# Substitutions in an antibody against a Lachnospiraceae ESAT-6-like protein

The target is an ESAT-6-like protein from Lachnospiraceae: MAERMANNLESFNGDIDEYRVHLQQLTDHFNEMITHMSELNSMWEGEAHNDFLSTFEVDKSKTFAMLDDFKKVLSELEFAHTEYSQCENNISNMIEEMSV

The starting antibody Fv, numbered sequentially along its heavy (HC) and light (LC) chains: VH: QVQLVQSGAEVKKPGSSVKVSCKSSGGSFKNLGISWVRQAPGQGLDWMGGIFPVFDSTAYAQKFQGRVTISADIFSNTAYMELNSLTSEDTAVYFCAREKMIDLDVIMDVWGQGTTVTVSS VL: QSALTQPPAVSGTPGQRVTISCSGSDSDVSYLDINWYQQFPGTAPKLLIYSNNKRHSVVPDRFSGSKSGTSASLAISGLQSEDEAEYYCAAFDGRYEVHVFGGGTQLTVL

The predicted pose of the binder on its target:
Amino acid sequence: MAERMANNLESFNGDIDEYRVHLQQLTDHFNEMITHMSELNSMWEGEAHNDFLSTFEVDKSKTFAMLDDFKKVLSELEFAHTEYSQCENNISNMIEEMSV
Amino acid sequence: QVQLVQSGAEVKKPGSSVKVSCKSSGGSFKNLGISWVRQAPGQGLDWMGGIFPVFDSTAYAQKFQGRVTISADIFSNTAYMELNSLTSEDTAVYFCAREKMIDLDVIMDVWGQGTTVTVSS
Amino acid sequence: QSALTQPPAVSGTPGQRVTISCSGSDSDVSYLDINWYQQFPGTAPKLLIYSNNKRHSVVPDRFSGSKSGTSASLAISGLQSEDEAEYYCAAFDGRYEVHVFGGGTQLTVL
């Protein structure tokens, strides 16, 4: 029972770490996209592109909002892991106190 | 190595407007935004707004909404902040700062030297 | 109006460890990563810490940041007279693409 609970917490922490890595990769790809768009725009000038830039600006803003939502989910997962770990420690301490 | 050089100090009358420039040297705006932050004498930092020049995308703090206009010219690597309807409470040092996206965050890693704007009659 | 709260002043003596707190009062801001800026009188702010606990380049390792739940902290160990400055916490709110600064903390080295 205790070994299976410890393995579940380790797996949960591993999933959180994987989520964090993917979120970082998503952020890196977004930053690269901004850089590429900056390079294209420096070669490209004209009112004919205003609708394109306007549309892309909306997508950029949606991406910032999405990244914030993912950060909030990450924060909630880290909190849950901390609560489960504290609960496991409390149970372990109660068992130790029962031994005489 | 990026540096931000701002325009010089200005003295303005109440009711007028001011336009402060911020020129990037040693690099371009191409992968970053520009923020404007002011600091009144003896006060804290007050974020006014910013622009992502690539998208002509602006955001403004509610406190300044309707009075401030932020713009950029990517060909001259210069950003501008214009503040209208000045009062004596707008007397402050105005900073520009380069925004950089890192990790899951946006930071201001390079700052201009500041531009003192004095509003007096 | 700042959603990040800092004490207005802290003090310490050389060699001491001091901490400066920063807390979000709004549930929509309290989960954001915290950055720390140092400002000497008459100069522009300088980035010290980003992503809660990562030092910006050339920042001495006696400056450290942390965040636990809704409360962030900047710690300065081995306090030196040149650490006397104003310190600001800040966050980026991606929902509105705005930055928020704390009210600032004046550190005095006695």

Every structure and binding outcome here comes from computation rather than experiment.

## HC Asp103→Tyr

HC Asp103, in CDR-H3, grazes target Gln24 and Thr27. Does predicted binding rise with tyrosine here?

No, it stays about flat, and the starting design remains the running best. Tyrosine rests against target Gln24, but that contact seems to add little.

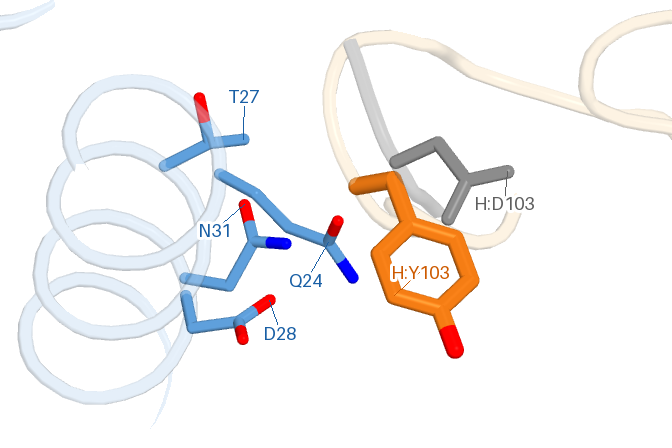
HC Asp103→Tyr, with the old side chain in gray, the new one in orange, and target Gln24, Thr27, Asp28 and Asn31 in blue. Only one of the repeated predictions is pictured each time, with dashes for its possible hydrogen bonds; a bond that most other predictions lack is treated as absent in the text.

## HC Val106→Leu

HC Val106, also in CDR-H3, lightly brushes target Phe64. How is binding affected by lengthening it to leucine?

Hardly at all in the prediction, so valine stays. Leucine makes the same marginal contact, and its extra carbon apparently buys no useful packing.

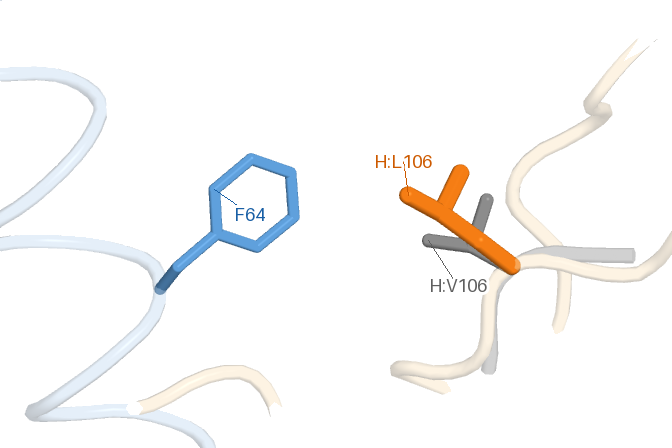
HC Val106→Leu beside target Phe64.

## HC Phe52→Asp and LC Glu97→Asn

HC Phe52, in CDR-H2, leans on target Lys60. LC Glu97, in CDR-L3, forms a salt bridge with that lysine, hydrogen-bonds to target Ser61 and touches target Phe64, though it lies near the like-charged target Glu57. What comes of substituting aspartate and asparagine, respectively?

Predicted binding is impaired, and both are dropped. The variant cannot be placed reliably on the target. Losing a ring and a salt bridge around one lysine is a plausible cause, but the two effects cannot be separated.

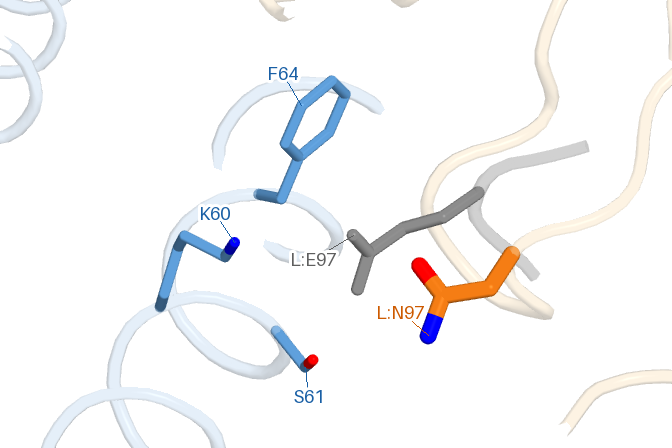
LC Glu97→Asn with target Lys60, Ser61 and Phe64.

## HC Asp105→Asn and LC Tyr31→Arg

HC Asp105, in CDR-H3, just reaches target Lys71, while LC Tyr31, in CDR-L1, lies against target Lys72. Is it correct to say that a variant with asparagine and arginine in their places outperforms the running best?

No, it is predicted to underperform and is set aside. Its pose is uncertain. Removing an acid and adding a base near two target lysines may be electrostatically unfavorable, though either substitution could be responsible.

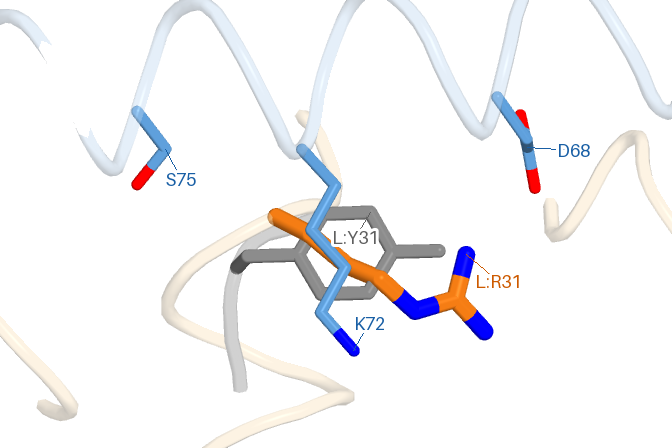
LC Tyr31→Arg, laid onto the earlier design's pose, with target Asp68, Lys72 and Ser75.

## HC Ser57→Trp and HC Leu104→Tyr

HC Ser57, in CDR-H2, hydrogen-bonds to target Glu57 and Lys60. HC Leu104, in CDR-H3, sits against target Leu23, Thr27 and Lys71, with a backbone hydrogen bond to the lysine. Does binding rise with tryptophan at 57 and tyrosine at 104?

Yes, predicted binding rises, and this variant becomes the running best. Tryptophan trades the serine's hydrogen bonds for packing against target Phe56, Glu57 and Lys60. Tyrosine keeps leucine's three neighbors. HC Phe55 gains contact with target Ser38 and Asn41, while LC Asp33 loses a salt bridge to target Lys71. Greater surface burial probably helps, but the credit belongs to the pair.

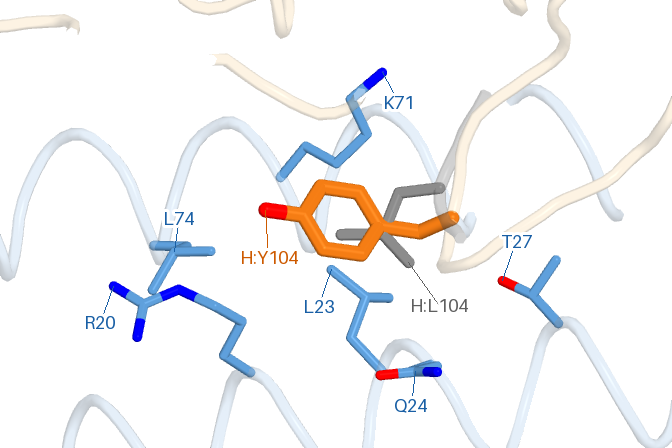
HC Leu104→Tyr among target Arg20, Leu23, Gln24, Thr27, Lys71 and Leu74.

## HC Met101→Tyr

HC Met101, in CDR-H3, nestles among target Thr27, Phe30, Asn31 and Phe64. How does a tyrosine here affect modelled binding?

Negatively, so methionine stays. The ring keeps target Asn31 and Phe64 but loses the other two. A flexible chain probably follows this surface better than a rigid ring can.

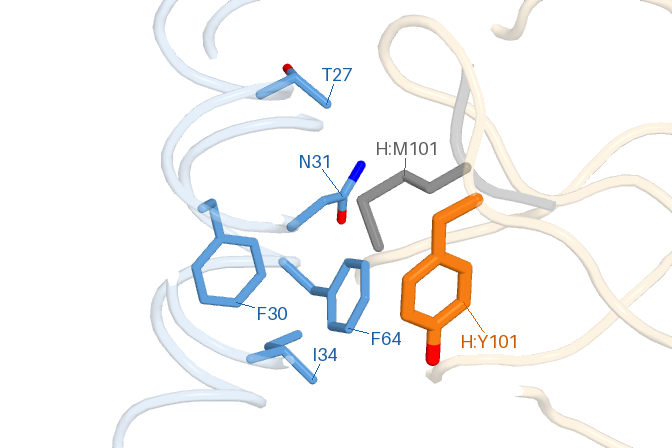
HC Met101→Tyr with target Thr27, Phe30, Asn31, Ile34 and Phe64.

## HC Trp57→Ser and HC Asp103→Ala

HC Trp57 covers target Phe56, Glu57 and Lys60. HC Asp103 now touches and hydrogen-bonds to target Gln24, and has a backbone hydrogen bond with target Thr27. What is the outcome of restoring serine at 57 and trimming 103 to alanine?

Computed binding is impaired, and neither is kept. Serine regains its hydrogen bonds but does not reach target Phe56, and alanine retains only the backbone bond. Lost tryptophan packing may explain the drop, although the alanine could contribute.

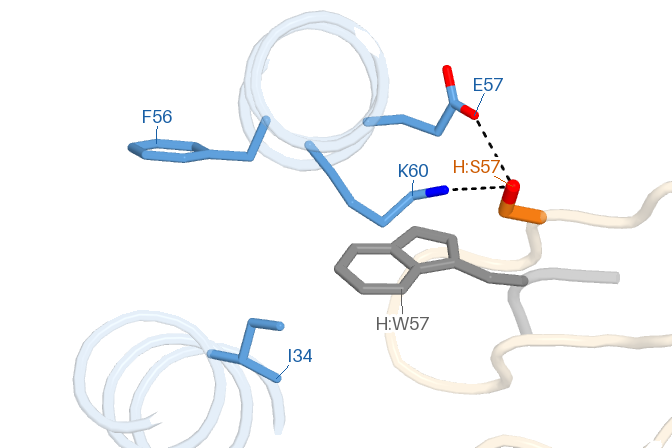
HC Trp57→Ser with target Ile34, Phe56, Glu57 and Lys60.

## HC Phe55→Tyr and LC Arg95→Glu

HC Phe55, in CDR-H2, contacts target Met37, Ser38, Asn41, Leu53 and Phe56. LC Arg95, in CDR-L3, rests on target Asp68, near the like-charged target Lys72. Does a variant with tyrosine and glutamate at these sites outperform the running best?

No, it underperforms in the prediction and is discarded. Tyrosine adds hydrogen bonds to the target backbone at Ile34 and Ser38 but loses target Asn41. Glutamate makes a backbone hydrogen bond with target Asp68. Its negative charge may sit poorly near target Asp68 and Asp69, though this variant does not isolate that effect.

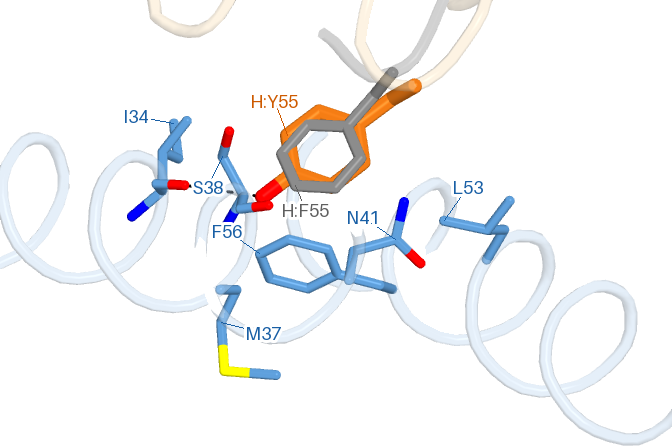
HC Phe55→Tyr with target Ile34, Met37, Ser38, Asn41, Leu53 and Phe56.

## LC Asp93→Met

LC Asp93, in CDR-L3, lies close to another acid, target Asp68. Does binding rise when it becomes methionine?

Yes, it is predicted to rise, and LC Met93 joins the running best. Methionine only skims target Asp68, while HC Asp103 gains a backbone hydrogen bond with target Gln24. The benefit more likely comes from relieving repulsion than from new packing.

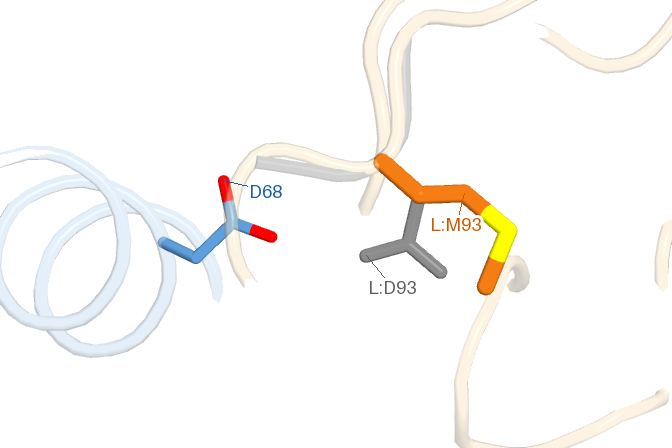
LC Asp93→Met beside target Asp68.

## HC Asp105→Val

HC Asp105 makes only glancing contact with target Lys71. How is predicted binding affected by valine here?

It isn't, really, and aspartate stays. Valine finds no lasting partner on the target, which suggests that this side chain is peripheral.

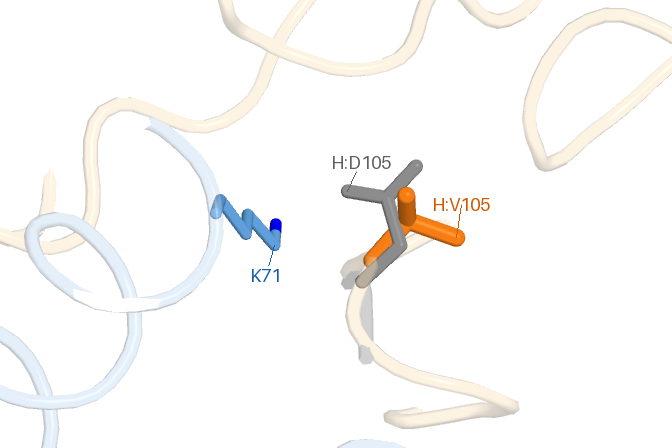
HC Asp105→Val with target Lys71.

## HC Tyr104→Ile

HC Tyr104 lies against target Leu23, Thr27 and Lys71, with a backbone hydrogen bond to the lysine. What is the binding outcome with isoleucine?

Predicted binding improves, making this the running best. Isoleucine keeps the backbone bond and the packing with target Leu23 and Lys71, and exchanges target Thr27 for Gln24. Elsewhere, HC Trp57 reaches target Ile34 and LC Asp33 forms a salt bridge with target Arg20, though LC Arg95 comes near target Lys72. The compact side chain may let the wider interface settle more favorably.

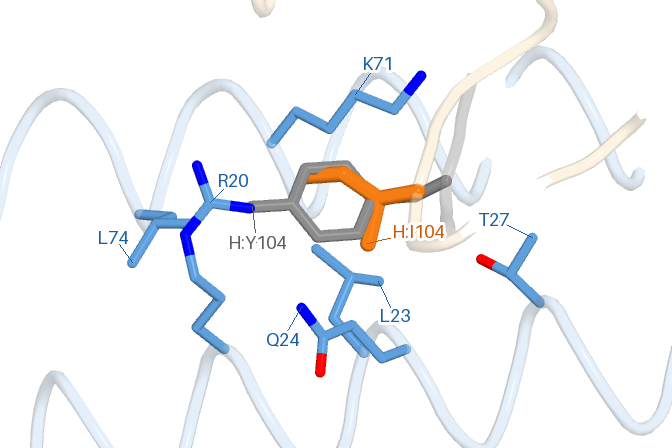
HC Tyr104→Ile among target Arg20, Leu23, Gln24, Thr27, Lys71 and Leu74.

## HC Trp57→Ser and HC Ile104→Leu

HC Trp57 spans target Ile34, Phe56, Glu57 and Lys60, and HC Ile104 meets target Leu23, Gln24 and Lys71. Is it correct to say that returning to serine and leucine beats the running best?

No, the variant is predicted to bind far worse, so neither reversal is kept. Serine recovers its hydrogen bonds but packs only against target Glu57, and leucine loses target Gln24. HC Phe55 and HC Met101 also shed contacts, suggesting that the replaced pair helps seat both loops.

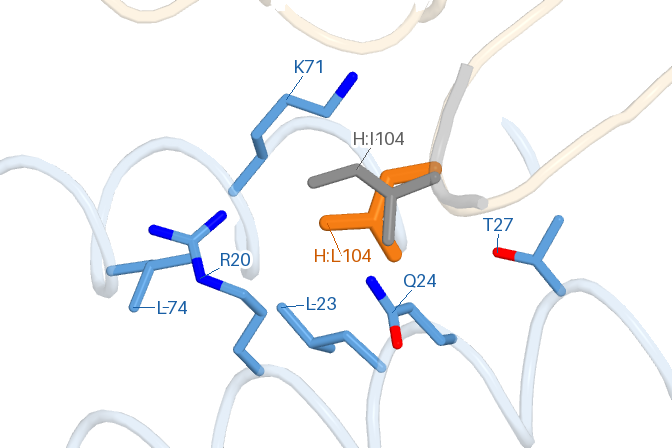
HC Ile104→Leu among target Arg20, Leu23, Gln24, Thr27, Lys71 and Leu74.

## LC Arg95→His and LC Glu97→Trp

LC Arg95 now forms a salt bridge with target Asp69. LC Glu97 forms one with target Lys60 and hydrogen-bonds to target Ser61. Does binding rise with histidine at 95 and tryptophan at 97?

No, predicted binding falls sharply, and the running best stands. Histidine touches target Ala65 and tryptophan lies on target Lys60 and Phe64, but both salt bridges and the bond to serine vanish. Ring packing seems a poor exchange for these polar pairings, though each substitution's share is unknown.

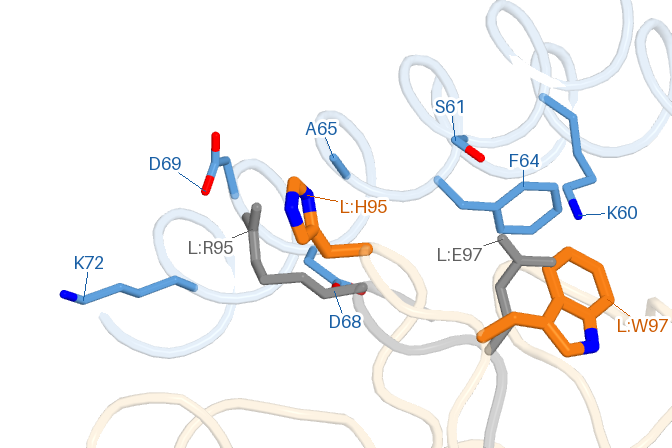
LC Arg95→His and LC Glu97→Trp with target Lys60, Ser61, Phe64, Ala65, Asp68, Asp69 and Lys72.

## LC Phe92→Lys

LC Phe92, in CDR-L3, presses against target Phe64. How does lysine here affect computed binding?

Negatively, so phenylalanine stays. Lysine makes no stable target contact, and HC Met101 loses target Phe30 and Phe64. The ring probably supports a hydrophobic cluster that a charged side chain disrupts.

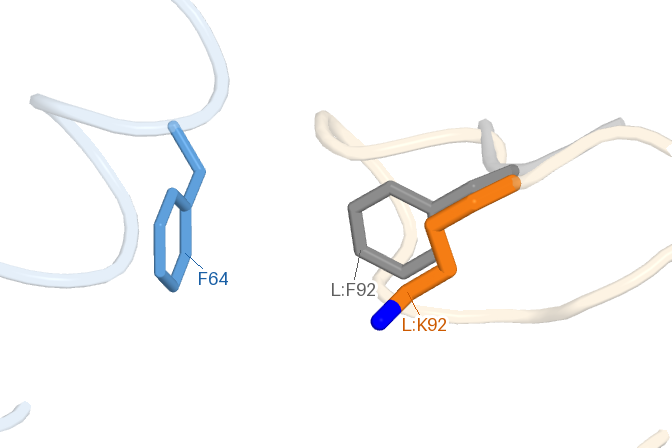
LC Phe92→Lys with target Phe64.

## HC Trp57→Val

HC Trp57 stretches across target Ile34, Phe56, Glu57 and Lys60. What results from shrinking it to valine, with no other substitution?

Predicted binding is impaired, and tryptophan is retained. Valine reaches only target Glu57. This isolates position 57 and suggests that the broad ring supplies coverage that a small hydrophobic group cannot.

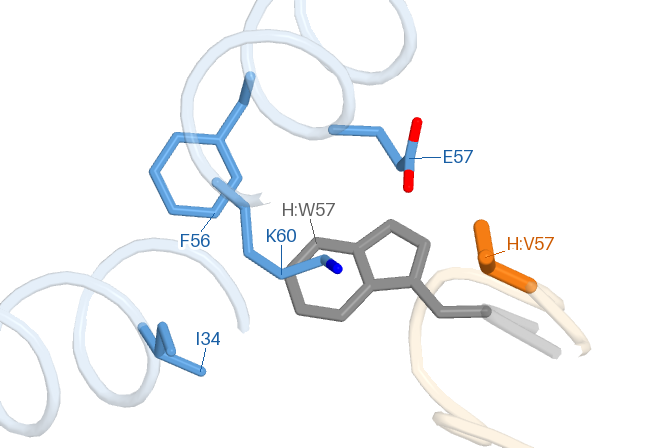
HC Trp57→Val with target Ile34, Phe56, Glu57 and Lys60.

## HC Asn31→Ser and HC Phe55→Tyr

HC Asn31, in CDR-H1, touches target Thr35 and hydrogen-bonds to target Ser38. HC Phe55 still contacts target Met37, Ser38, Asn41, Leu53 and Phe56. Does the variant with serine and tyrosine outperform the running best?

No, predicted performance is on par, and neither is adopted. Serine keeps only target Thr35. Tyrosine again bonds to the target backbone at Ile34 and Ser38, while HC Trp57 loses target Ile34. Tolerance of tyrosine here hints that LC Arg95→Glu drove the earlier loss, although the backgrounds differ.

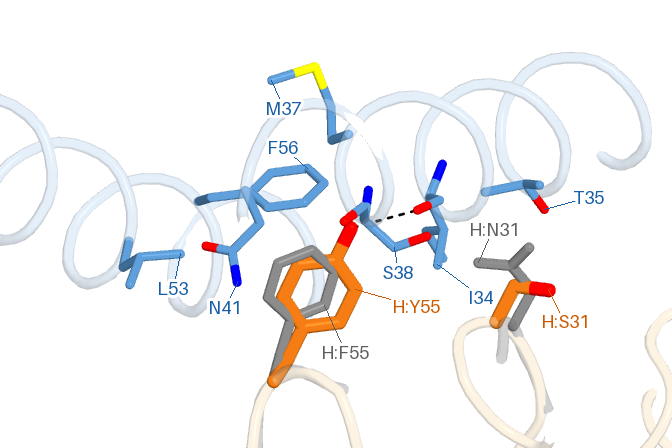
HC Asn31→Ser and HC Phe55→Tyr with target Ile34, Thr35, Met37, Ser38, Asn41, Leu53 and Phe56.

## HC Asn31→Val

HC Asn31 meets target Thr35 and Ser38. Does binding rise with a nonpolar valine in its place?

No, it stays flat in the model, and asparagine remains. Valine has no persistent contact, but HC Lys30 gains a backbone hydrogen bond with target Ser38 and HC Val54 reaches target Asn41, which may compensate.

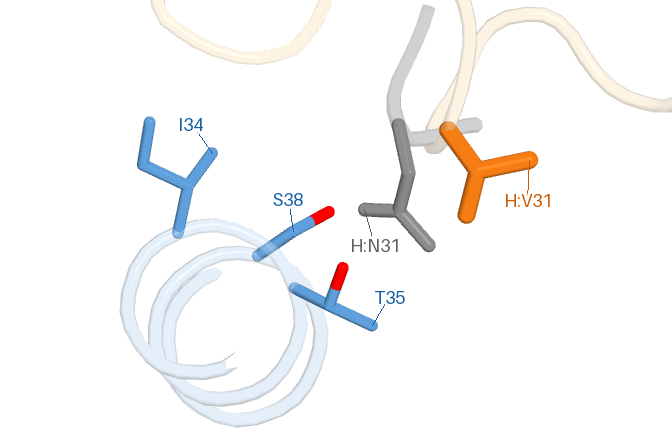
HC Asn31→Val with target Ile34, Thr35 and Ser38.

## HC Asn31→Tyr

How is binding affected when the same HC Asn31, beside target Thr35 and Ser38, becomes a bulky tyrosine?

Little change is predicted, so the running best stands. The ring lies along target Thr35, Ser38 and Glu39 without the hydrogen bond. This position seems to accept quite different side chains.

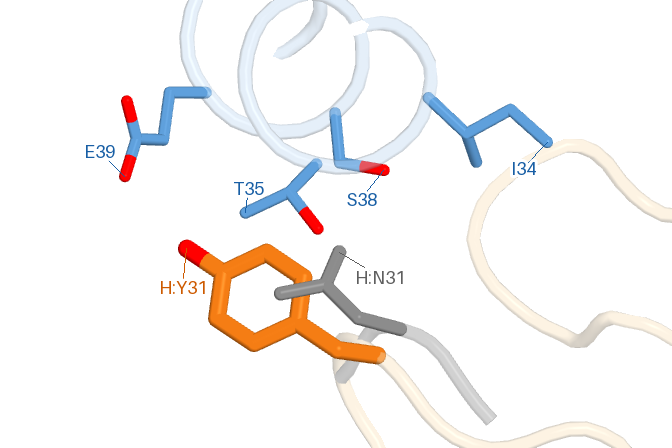
HC Asn31→Tyr with target Ile34, Thr35, Ser38 and Glu39.

## HC Ser57→Trp, HC Leu104→Ile and LC Asp93→Met together

The overall best carries these three substitutions. It has a confidently modelled interface and is predicted to bind far better than the starting design.

Its sequence: VH: QVQLVQSGAEVKKPGSSVKVSCKSSGGSFKNLGISWVRQAPGQGLDWMGGIFPVFDWTAYAQKFQGRVTISADIFSNTAYMELNSLTSEDTAVYFCAREKMIDIDVIMDVWGQGTTVTVSS VL: QSALTQPPAVSGTPGQRVTISCSGSDSDVSYLDINWYQQFPGTAPKLLIYSNNKRHSVVPDRFSGSKSGTSASLAISGLQSEDEAEYYCAAFMGRYEVHVFGGGTQLTVL

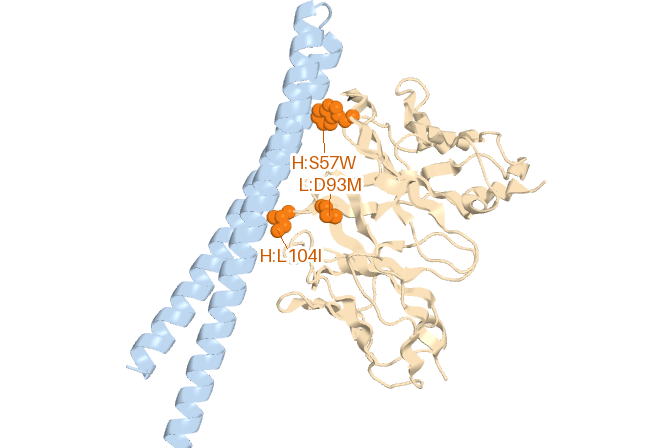
The whole final complex, with the target in pale blue, the antibody in pale orange and the side chains that differ from the start as orange spheres.

## What does this target want from a binder?

The predictions favor well-fitted hydrophobic packing along the target's helices. In CDR-H2, that means a broad tryptophan at HC 57 over target Ile34, Phe56, Glu57 and Lys60, with aromatic neighbors at HC 52 and HC 55. In CDR-H3, it means a compact isoleucine at HC 104 against target Leu23 and Lys71, and a flexible methionine at HC 101, which shares target Phe64 with the ring of LC Phe92.

Around that packing, they favor matched charges: glutamate at LC 97 for target Lys60, arginine at LC 95 for target Asp69, an uncharged residue at LC 93 near target Asp68, and tyrosine at LC 31 beside target Lys71 and Lys72. The evidence for HC 52, HC 55, LC 31, LC 95 and LC 97 comes from paired substitutions and is less certain.

The predictions argue against shrinking HC 57, putting tyrosine at HC 101, placing lysine at LC 92, keeping an acid at LC 93 or trading both CDR-L3 salt bridges for rings. The single substitutions tried at HC 31, HC 103, HC 105 and HC 106 make little predicted difference, even where they add contacts.